Biochemist: The target is large ribosomal subunit protein bL21, from unclassified Candidatus Omnitrophota: MSKYVIVSSGGRQYTLEENTVVKVEKLDLAGAKEVKLDQILAYKDGDNVFFGQPHLTNVEVLCDVLGEEKQKKVINFKFKRRKGYKRKKGHRQVLLKLKVKSIQLKEV

The starting binder is a nanobody, numbered sequentially along its chain: DVQLVESGGGLVQPGGSLRLSCAYSGSIDFVAVADWYRQAPGKERELVAGIKSNMDIPADSTNYADSVKGRFTISRDSAKNTVYLQMNSLKPEDTAVYYCNALALVRGRWYNYWGQGTQVTVSS

Backbone model:
């Protein structure tokens, strides 16, 4: 029920749980519709907790690639003062949406 | 040194409510997973509720055992380094020692910590 992993991707770390959608920094997937994440730092399933040294090789994380999202945002609002309304322009980060399909611990 | 300390347990009648707290002491960079488990006498420890957080995405997600859905609520207050379990509509079957557990980043490394437990007794 509560399987979690910590993965490293693009220099950032993410906490993943099965059947959830996460947004990560874009990966070069060459159009793939599925991806296996391979930099697994930690795995937790209830009392069973394992840590990589630096990565676990016996944990498989499979995700569906849902698409990309350009994060062009802007914060609104009341902060339009001496610094100006567009103090944060050009903030354009491309995020990749992934659906975590499965997290499986494999036998050694 | 990191410690997790549970509090808020006690004796309550069926239908009553309790709020458990799990306070983290020490220097913690980030808590990725905080769970509540319980263990009744003679039984295995079981997951009750969990809350998951991401460092770069500011949304928490929660999950619950079927036996407590709709009655228990897990939440956290990051400013106080505390995770809560609000337990409503308590039943005798909820009698157990409740433990908090955290998967946390401490000085660049990941650790799994357990508290000492707090007793909850539901008795008519």
């Amino acid at each position: 029920m509560s399987k979690y992993v910590i993965v490293s991707s693009g220099g950032r770390q993410y906490t993943l749980e099965e059947n959830t959608v996460v947004k990560v920094e874009k990966l070069d997937l060459a159009g793939a519709k599925e991806v296996k994440l391979d930099q697994i730092l930690a795995y937790k399933d209830g009392d069973n907790v394992f840590f990589g040294q630096p990565h676990l090789t016996n944990v498989e994380v499979l995700c569906d690639v849902l698409g990309e999202e350009k994060q062009k945002k802007v914060i609104n609002f009341k902060f339009k003062r001496r610094k100006g309304y567009k103090r944060k322009k050009g903030h354009r980060q491309v995020l990749l949406k992934l659906k975590v399909k499965s997290i499986q611990l494999k036998e050694v | 040194d990191v410690q997790l300390v549970e509090s808020g347990g006690g004796l309550v009648q069926p239908g009553g409510s309790l709020r458990l707290s799990c306070a983290y002491s020490g220097s913690i960079d980030f808590v990725a997973v905080a769970d509540w488990y319980r263990q009744a006498p003679g039984k295995e420890r079981e997951l009750v509720a969990g809350i998951k957080s991401n460092m770069d995405i500011p949304a928490d997600s929660t999950n619950y055992a079927d036996s407590v859905k709709g009655r228990f609520t897990i939440s956290r207050d990051s400013a106080k380094n505390t995770v809560y379990l609000q337990m409503n509509s308590l039943k005798p079957e909820d009698t157990a020692v409740y433990y908090c557990n955290a998967l946390a980043l401490v000085r660049g490394r990941w650790y799994n910590y357990w508290g000492q437990g707090t007793q909850v007794t539901v008795s008519s």

Structural biologist: All the structures and outcomes here are computed predictions, and real binding may behave differently.

Biochemist: The first mutant has tyrosine in place of the binder's Phe30 and phenylalanine in place of Trp110. How does it fare?

Structural biologist: By the score, it is far inferior to the starting design. Phe30 in CDR1 only grazes target Thr15, but Trp110 in CDR3 lies against target Ile6 and Phe51 and hydrogen-bonds to Gln13. Phenylalanine cannot make that side-chain bond, which may matter. The mutant has no reliable predicted placement, so its own contacts are unknown.

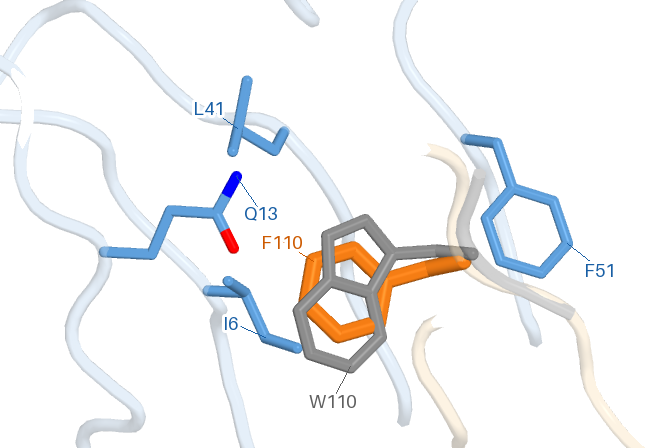
Phenylalanine in place of Trp110, with the old side chain gray, the new one orange, and target Ile6, Gln13 and Phe51 blue. These views use one predicted model apiece and draw its polar contacts as dashes; some don't hold up in repeat predictions, and the text doesn't count them.

Biochemist: What about tyrosine in place of both Lys52 and Met55, in CDR2?

Structural biologist: The score is about level, so the starting design remains the running best. Tyr52 keeps lysine's contacts with target Tyr4, Thr15 and Glu17, trading a hydrogen bond to the Thr15 backbone for one to Glu17. Tyr55 meets target Gln13 as methionine does. Both rings seem to fit, without net benefit.

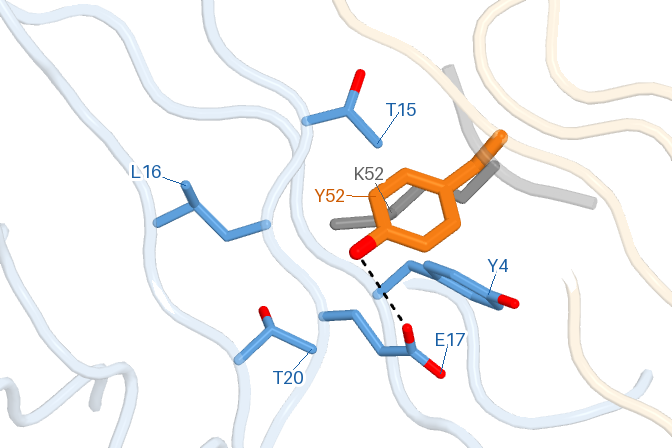
Tyrosine in place of Lys52, with target Tyr4, Thr15 and Glu17.

Biochemist: And isoleucine in place of both Asp56 and Leu103?

Structural biologist: That is far inferior by the score, and its position on the target is uncertain. Asp56 in CDR2 forms a salt bridge with target Arg12, which isoleucine cannot do. Leu103 in CDR3 nestles among target Ile6, Lys44 and Phe51, where branching nearer the backbone may fit poorly.

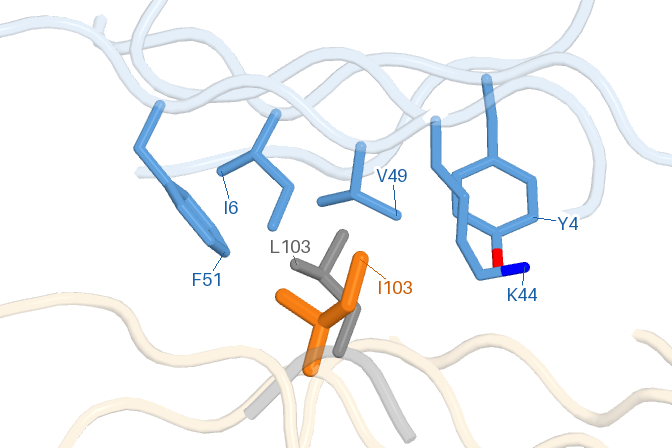
Isoleucine in place of Leu103, with target Ile6, Lys44 and Phe51.

Biochemist: Glutamate in place of Ile57, with serine in place of Trp110?

Structural biologist: This mutant is inferior by the score and cannot be placed reliably. Ile57 in CDR2 only brushes target Lys23, so the likelier cost is losing tryptophan's broad ring against target Ile6 and Phe51.

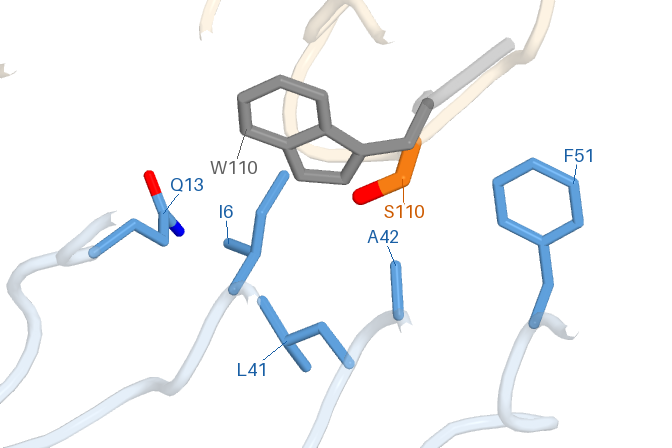
Serine in place of Trp110, with target Ile6, Gln13 and Phe51.

Biochemist: How about threonine in place of Ala32 and tryptophan in place of Asn54?

Structural biologist: Also inferior by the score. Ala32 in CDR1 touches target Thr15, while Asn54 in CDR2 contacts target Tyr14 and Thr15 and hydrogen-bonds to the latter's backbone. Both swaps add bulk near that strand, but without a dependable structure, crowding is only a guess.

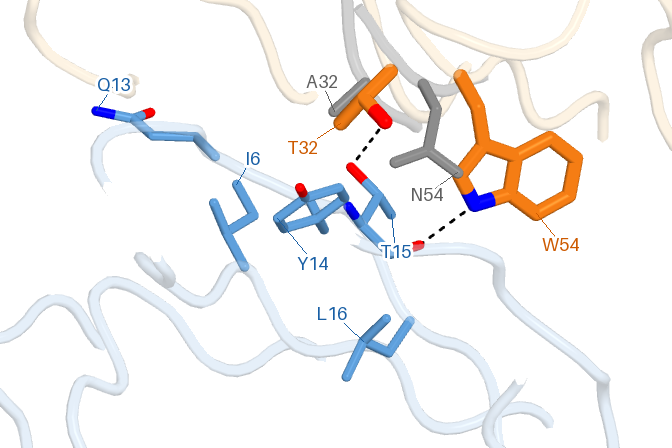
Tryptophan in place of Asn54 and threonine in place of Ala32, with target Tyr14 and Thr15.

Biochemist: What comes of phenylalanine in place of Val33 and tyrosine in place of Leu103?

Structural biologist: A far inferior design by the score, with no settled placement. Val33 in CDR1 rests against target Tyr4, and Leu103 against target Ile6, Lys44 and Phe51. Two new rings may be too much, or tyrosine's hydroxyl may suit that largely nonpolar patch poorly.

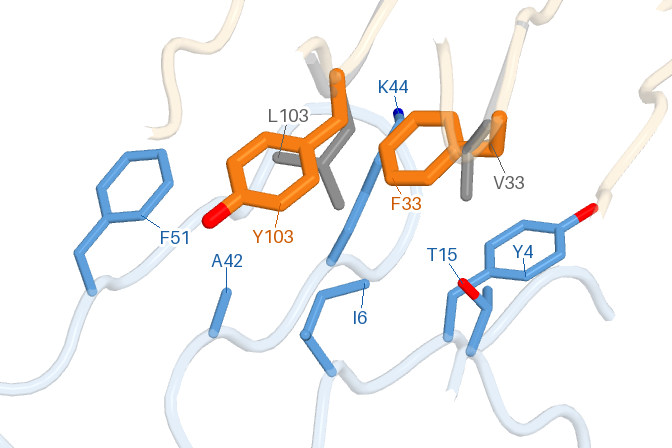
Tyrosine in place of Leu103 and phenylalanine in place of Val33, overlaid on the earlier design's pose, with target Tyr4, Ile6 and Phe51.

Biochemist: Next is tyrosine in place of Asp56 and tryptophan in place of Asn101.

Structural biologist: By the score, that pair is far inferior. It removes the charge that pairs with target Arg12 and the small CDR3 amide that hydrogen-bonds to target Lys44. Either loss could matter, and the new complex is too uncertain to distinguish them.

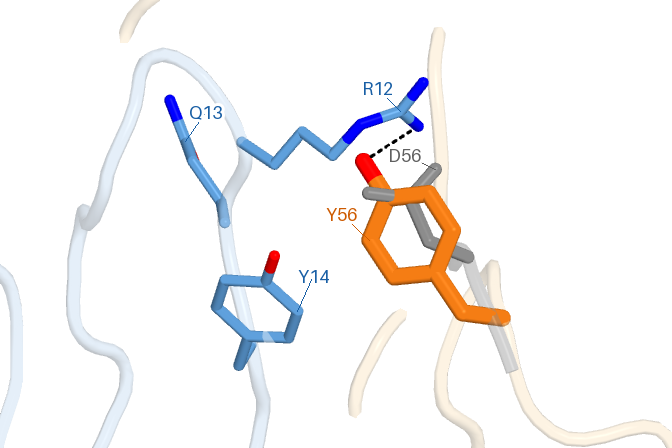
Tyrosine in place of Asp56, with target Arg12, Gln13 and Tyr14.

Biochemist: Leucine in place of Phe30, and isoleucine in place of Tyr111?

Structural biologist: Far inferior by the score, without a trustworthy arrangement. Phe30 just skims target Thr15, as Tyr111 in CDR3 does target Phe51. Such light contacts do not explain the result.

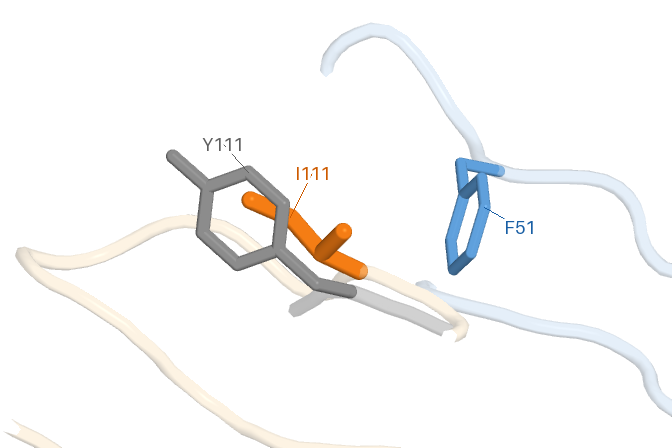
Isoleucine in place of Tyr111, with target Phe51.

Biochemist: In CDR2, what about isoleucine in place of Gly50 and threonine in place of Met55?

Structural biologist: The mutant is far inferior by the score, and its contacts are unresolved. Gly50 is just within reach of target Tyr4, and Met55 leans on target Gln13. There may be no room for isoleucine, or threonine may be too short.

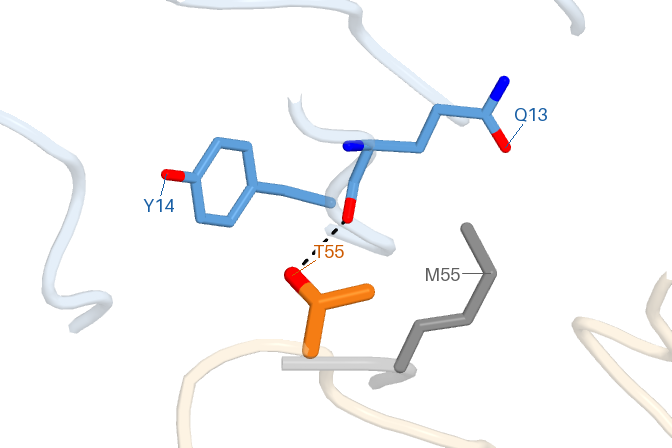
Threonine in place of Met55, with target Gln13 and Tyr14.

Biochemist: And in CDR1, alanine in place of Val33 with leucine in place of Asp35?

Structural biologist: Again far inferior by the score, with no clear placement. Alanine offers target Tyr4 less surface than valine does, and leucine cannot keep aspartate's salt bridge to target Lys44. Both are plausible costs.

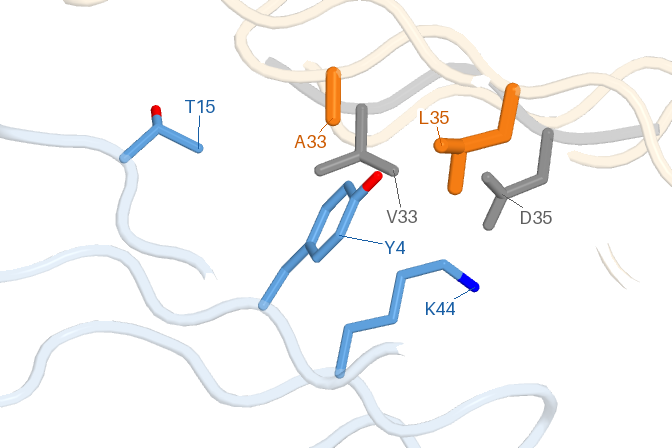
Leucine in place of Asp35 and alanine in place of Val33, with target Tyr4 and Lys44.

Biochemist: What about isoleucine in place of Val33 and arginine in place of Asn54?

Structural biologist: This mutant is superior by the score and becomes the running best, so both swaps carry forward. Ile33 keeps the contact with target Tyr4 and also reaches Lys44. Arg54 gives up asparagine's contacts with target Tyr14 and Thr15 and hydrogen-bonds to the backbone of target Val21. Longer reach may help at either position, though neither swap is tested alone.

Elsewhere, binder Asn112 gains contact with target Phe51. The binder loses the hydrogen bond from its framework Tyr37 to target Lys44, its Lys52 packing against target Thr15, and its Asp56 salt bridge to target Arg12, so that bridge appears dispensable.

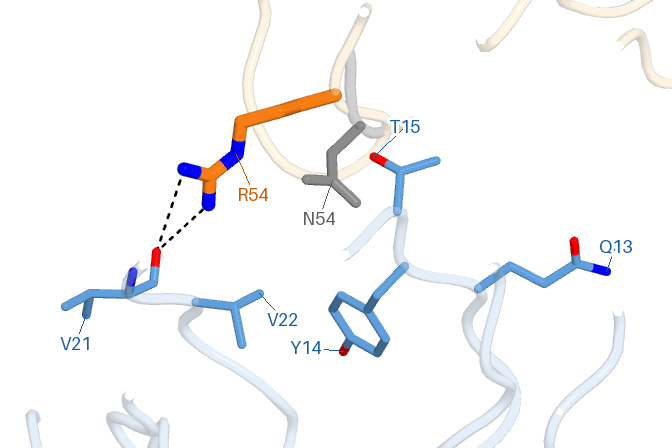
Arginine in place of Asn54, with target Tyr14, Thr15 and Val21.

Biochemist: From there, serine in place of Asp29 and phenylalanine in place of Trp110?

Structural biologist: By the score, it is far inferior to the running best, and its placement is doubtful. Asp29 in CDR1 has no consistent target contact. Phenylalanine at 110 now fares poorly with different partners, suggesting that tryptophan's larger ring or its hydrogen bond to target Gln13 matters.

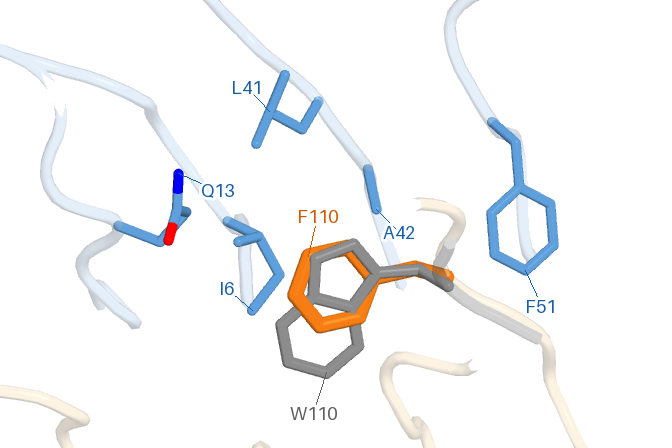
Phenylalanine in place of Trp110, with target Ile6, Gln13 and Phe51.

Biochemist: Tyrosine in place of Met55, with phenylalanine in place of Leu103?

Structural biologist: That combination is far inferior by the score. In the running best, Met55 touches target Gln13 and Thr15, with a backbone hydrogen bond to Thr15, while Leu103 meets target Tyr4, Ile6, Lys44 and Phe51. With no reliable structure for the mutant, neither ring can be singled out.

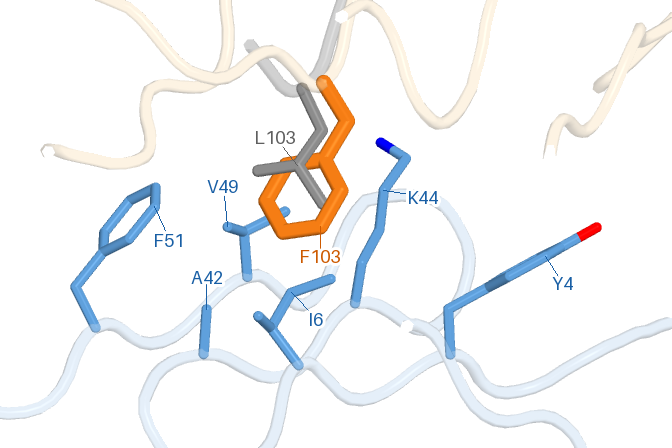
Phenylalanine in place of Leu103, with target Tyr4, Ile6, Lys44 and Phe51.

Biochemist: How does tryptophan in place of Leu103 do with lysine in place of Asn112?

Structural biologist: It comes out far inferior by the score, with uncertain geometry. Tryptophan may be too large for leucine's site. Asn112 in CDR3 lies against target Val49 and Phe51, nonpolar neighbours that may accommodate a charge poorly.

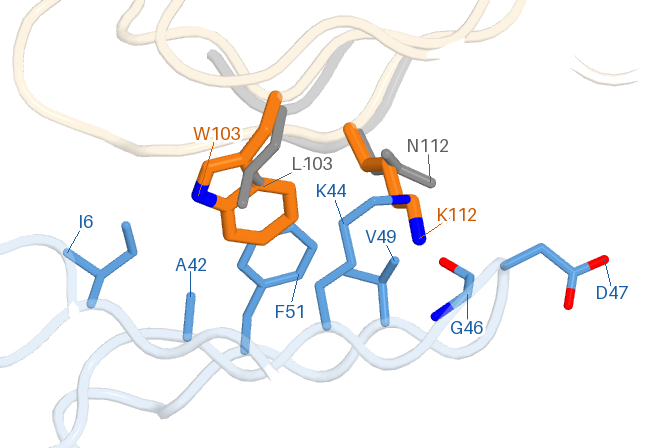
Tryptophan in place of Leu103 and lysine in place of Asn112, overlaid on the earlier design's pose, with target Ile6, Lys44, Val49 and Phe51.

Biochemist: Tyrosine in place of Asp56 and arginine in place of Asn112?

Structural biologist: Far inferior by the score too, and not dependably positioned. Asp56 now rests against target Tyr14, where a ring might not fit. Arginine brings length and charge to the position beside target Val49 and Phe51, another possible cost.

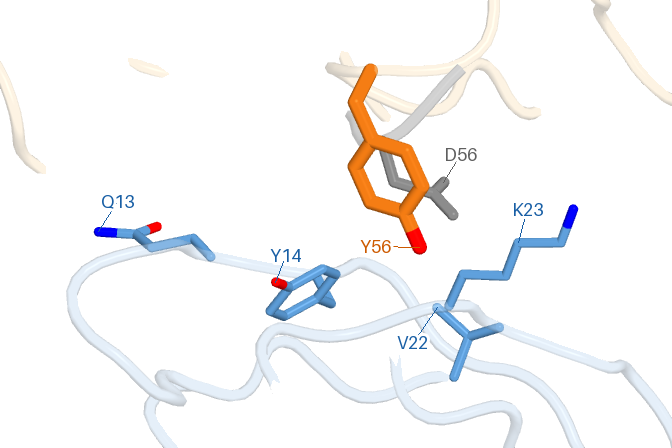
Tyrosine in place of Asp56, overlaid on the earlier design's pose, with target Tyr14, Val22 and Lys23.

Biochemist: What if it is leucine in place of Asp56 and threonine in place of Asn112?

Structural biologist: The result is still far inferior by the score, with no credible placement. Neither new residue is charged, so added positive charge cannot be the whole story. The original fit against target Tyr14, or against Val49 and Phe51, may be quite specific.

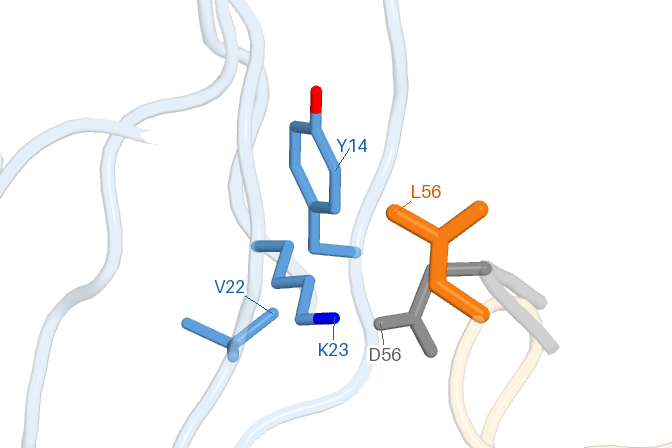
Leucine in place of Asp56, with target Tyr14, Val22 and Lys23.

Biochemist: Methionine in place of Ala32, and valine in place of Leu103?

Structural biologist: By the score, far inferior. Ala32 now makes a backbone hydrogen bond to target Tyr4, which a long side chain could disturb. Valine may be too short to span target Tyr4, Ile6, Lys44 and Phe51 as leucine does. The mutant's own contacts remain undetermined.

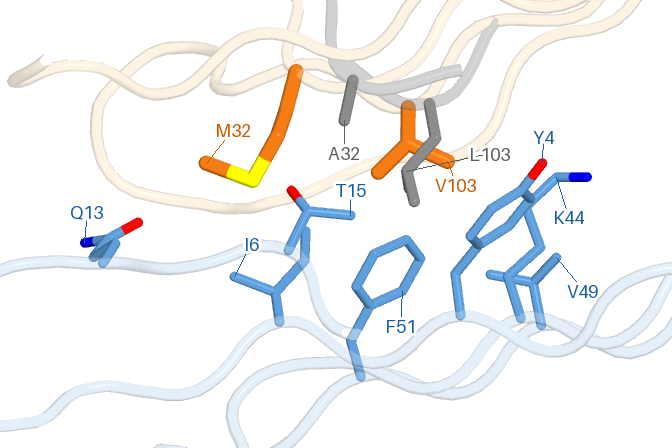
Valine in place of Leu103 and methionine in place of Ala32, with target Tyr4, Ile6, Lys44 and Phe51.

Biochemist: And tyrosine in place of Phe30 with phenylalanine in place of Leu103?

Structural biologist: That is superior by the score, and both swaps join the running best. Phe103 keeps leucine's contacts with target Tyr4, Ile6, Lys44 and Phe51 and adds Ala42. Tyr30 lightly brushes target Tyr4, whereas Phe30 has no lasting contact.

Binder Arg54 and Trp110 both gain contact with target Thr15, and binder Asn112 gains a hydrogen bond to target Lys44. Binder Tyr37 loses a hydrogen bond to the target's Gly46 backbone, and binder Lys52 leaves target Tyr4.

A flat, nonpolar ring plausibly fills this patch more completely. Yet Phe103 paired with Tyr55 is far inferior, so the accompanying swap matters and Phe103 cannot take sole credit.

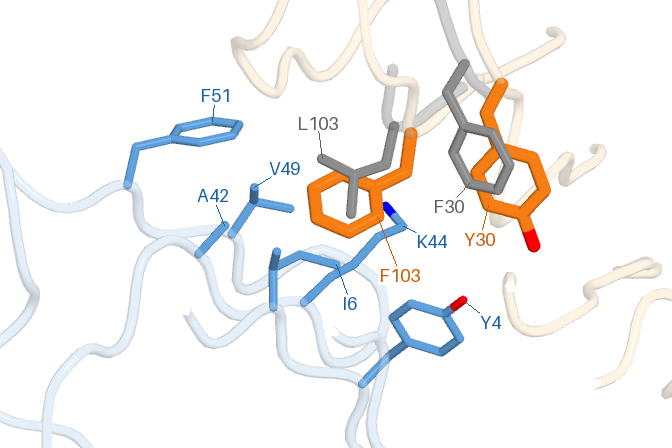
Phenylalanine in place of Leu103 and tyrosine in place of Phe30, with target Tyr4, Ile6, Ala42, Lys44 and Phe51.

Biochemist: What about glutamate in place of Asp35 and glycine in place of Asn112?

Structural biologist: The mutant is far inferior by the score and has no well-defined placement. Asp35 now only grazes target Lys44, whereas Asn112 hydrogen-bonds to it and contacts target Val49 and Phe51. Removing that side chain seems the likelier cost, though the longer acid may contribute.

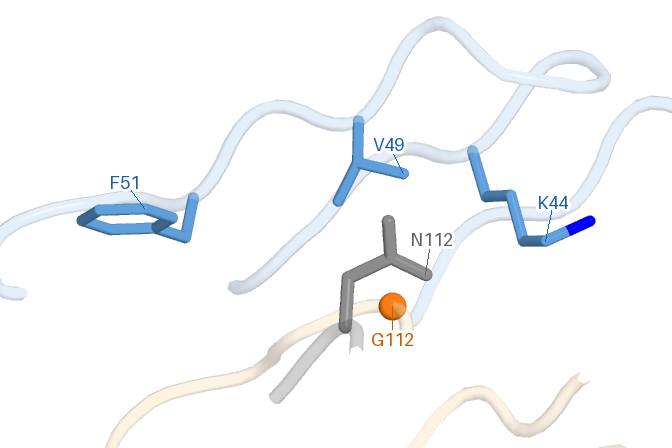
Glycine in place of Asn112, with target Lys44, Val49 and Phe51.

Biochemist: Which design is best overall?

Structural biologist: The one carrying Tyr30, Ile33, Arg54 and Phe103. It is far superior to the start by the score, and its interface is predicted with moderate confidence: DVQLVESGGGLVQPGGSLRLSCAYSGSIDYVAIADWYRQAPGKERELVAGIKSRMDIPADSTNYADSVKGRFTISRDSAKNTVYLQMNSLKPEDTAVYYCNAFALVRGRWYNYWGQGTQVTVSS

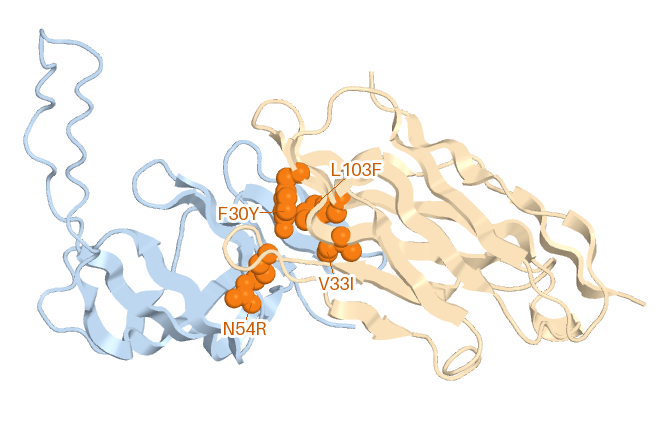
The whole final complex, with the target pale blue, the binder pale orange and side chains that differ from the start as orange spheres.

Biochemist: So what does this target want from a binder?

Structural biologist: The predictions favor nonpolar cover for the target's strands around Tyr4, Ile6, Ala42 and Phe51, supplied by binder Ile33, Phe103 and Trp110, with the tryptophan also hydrogen-bonding to target Gln13. Beside these, they favor small amides at binder 101 and 112 that hydrogen-bond to target Lys44. In CDR2, the long, positive Lys52 and Arg54 form salt bridges with target Glu17, although tyrosine at 52 appears tolerated in the starting design. The backbones of binder Ser53 and Met55 add hydrogen bonds to target Tyr4 and Thr15, respectively.

The predictions disfavor mutants that shrink the binder's Trp110, replace Asp35, Asp56, Asn101 or Asn112, put alanine or phenylalanine at 33, or put valine, isoleucine, tyrosine or tryptophan at 103. Every swap comes with a partner, so each of these preferences is an inference.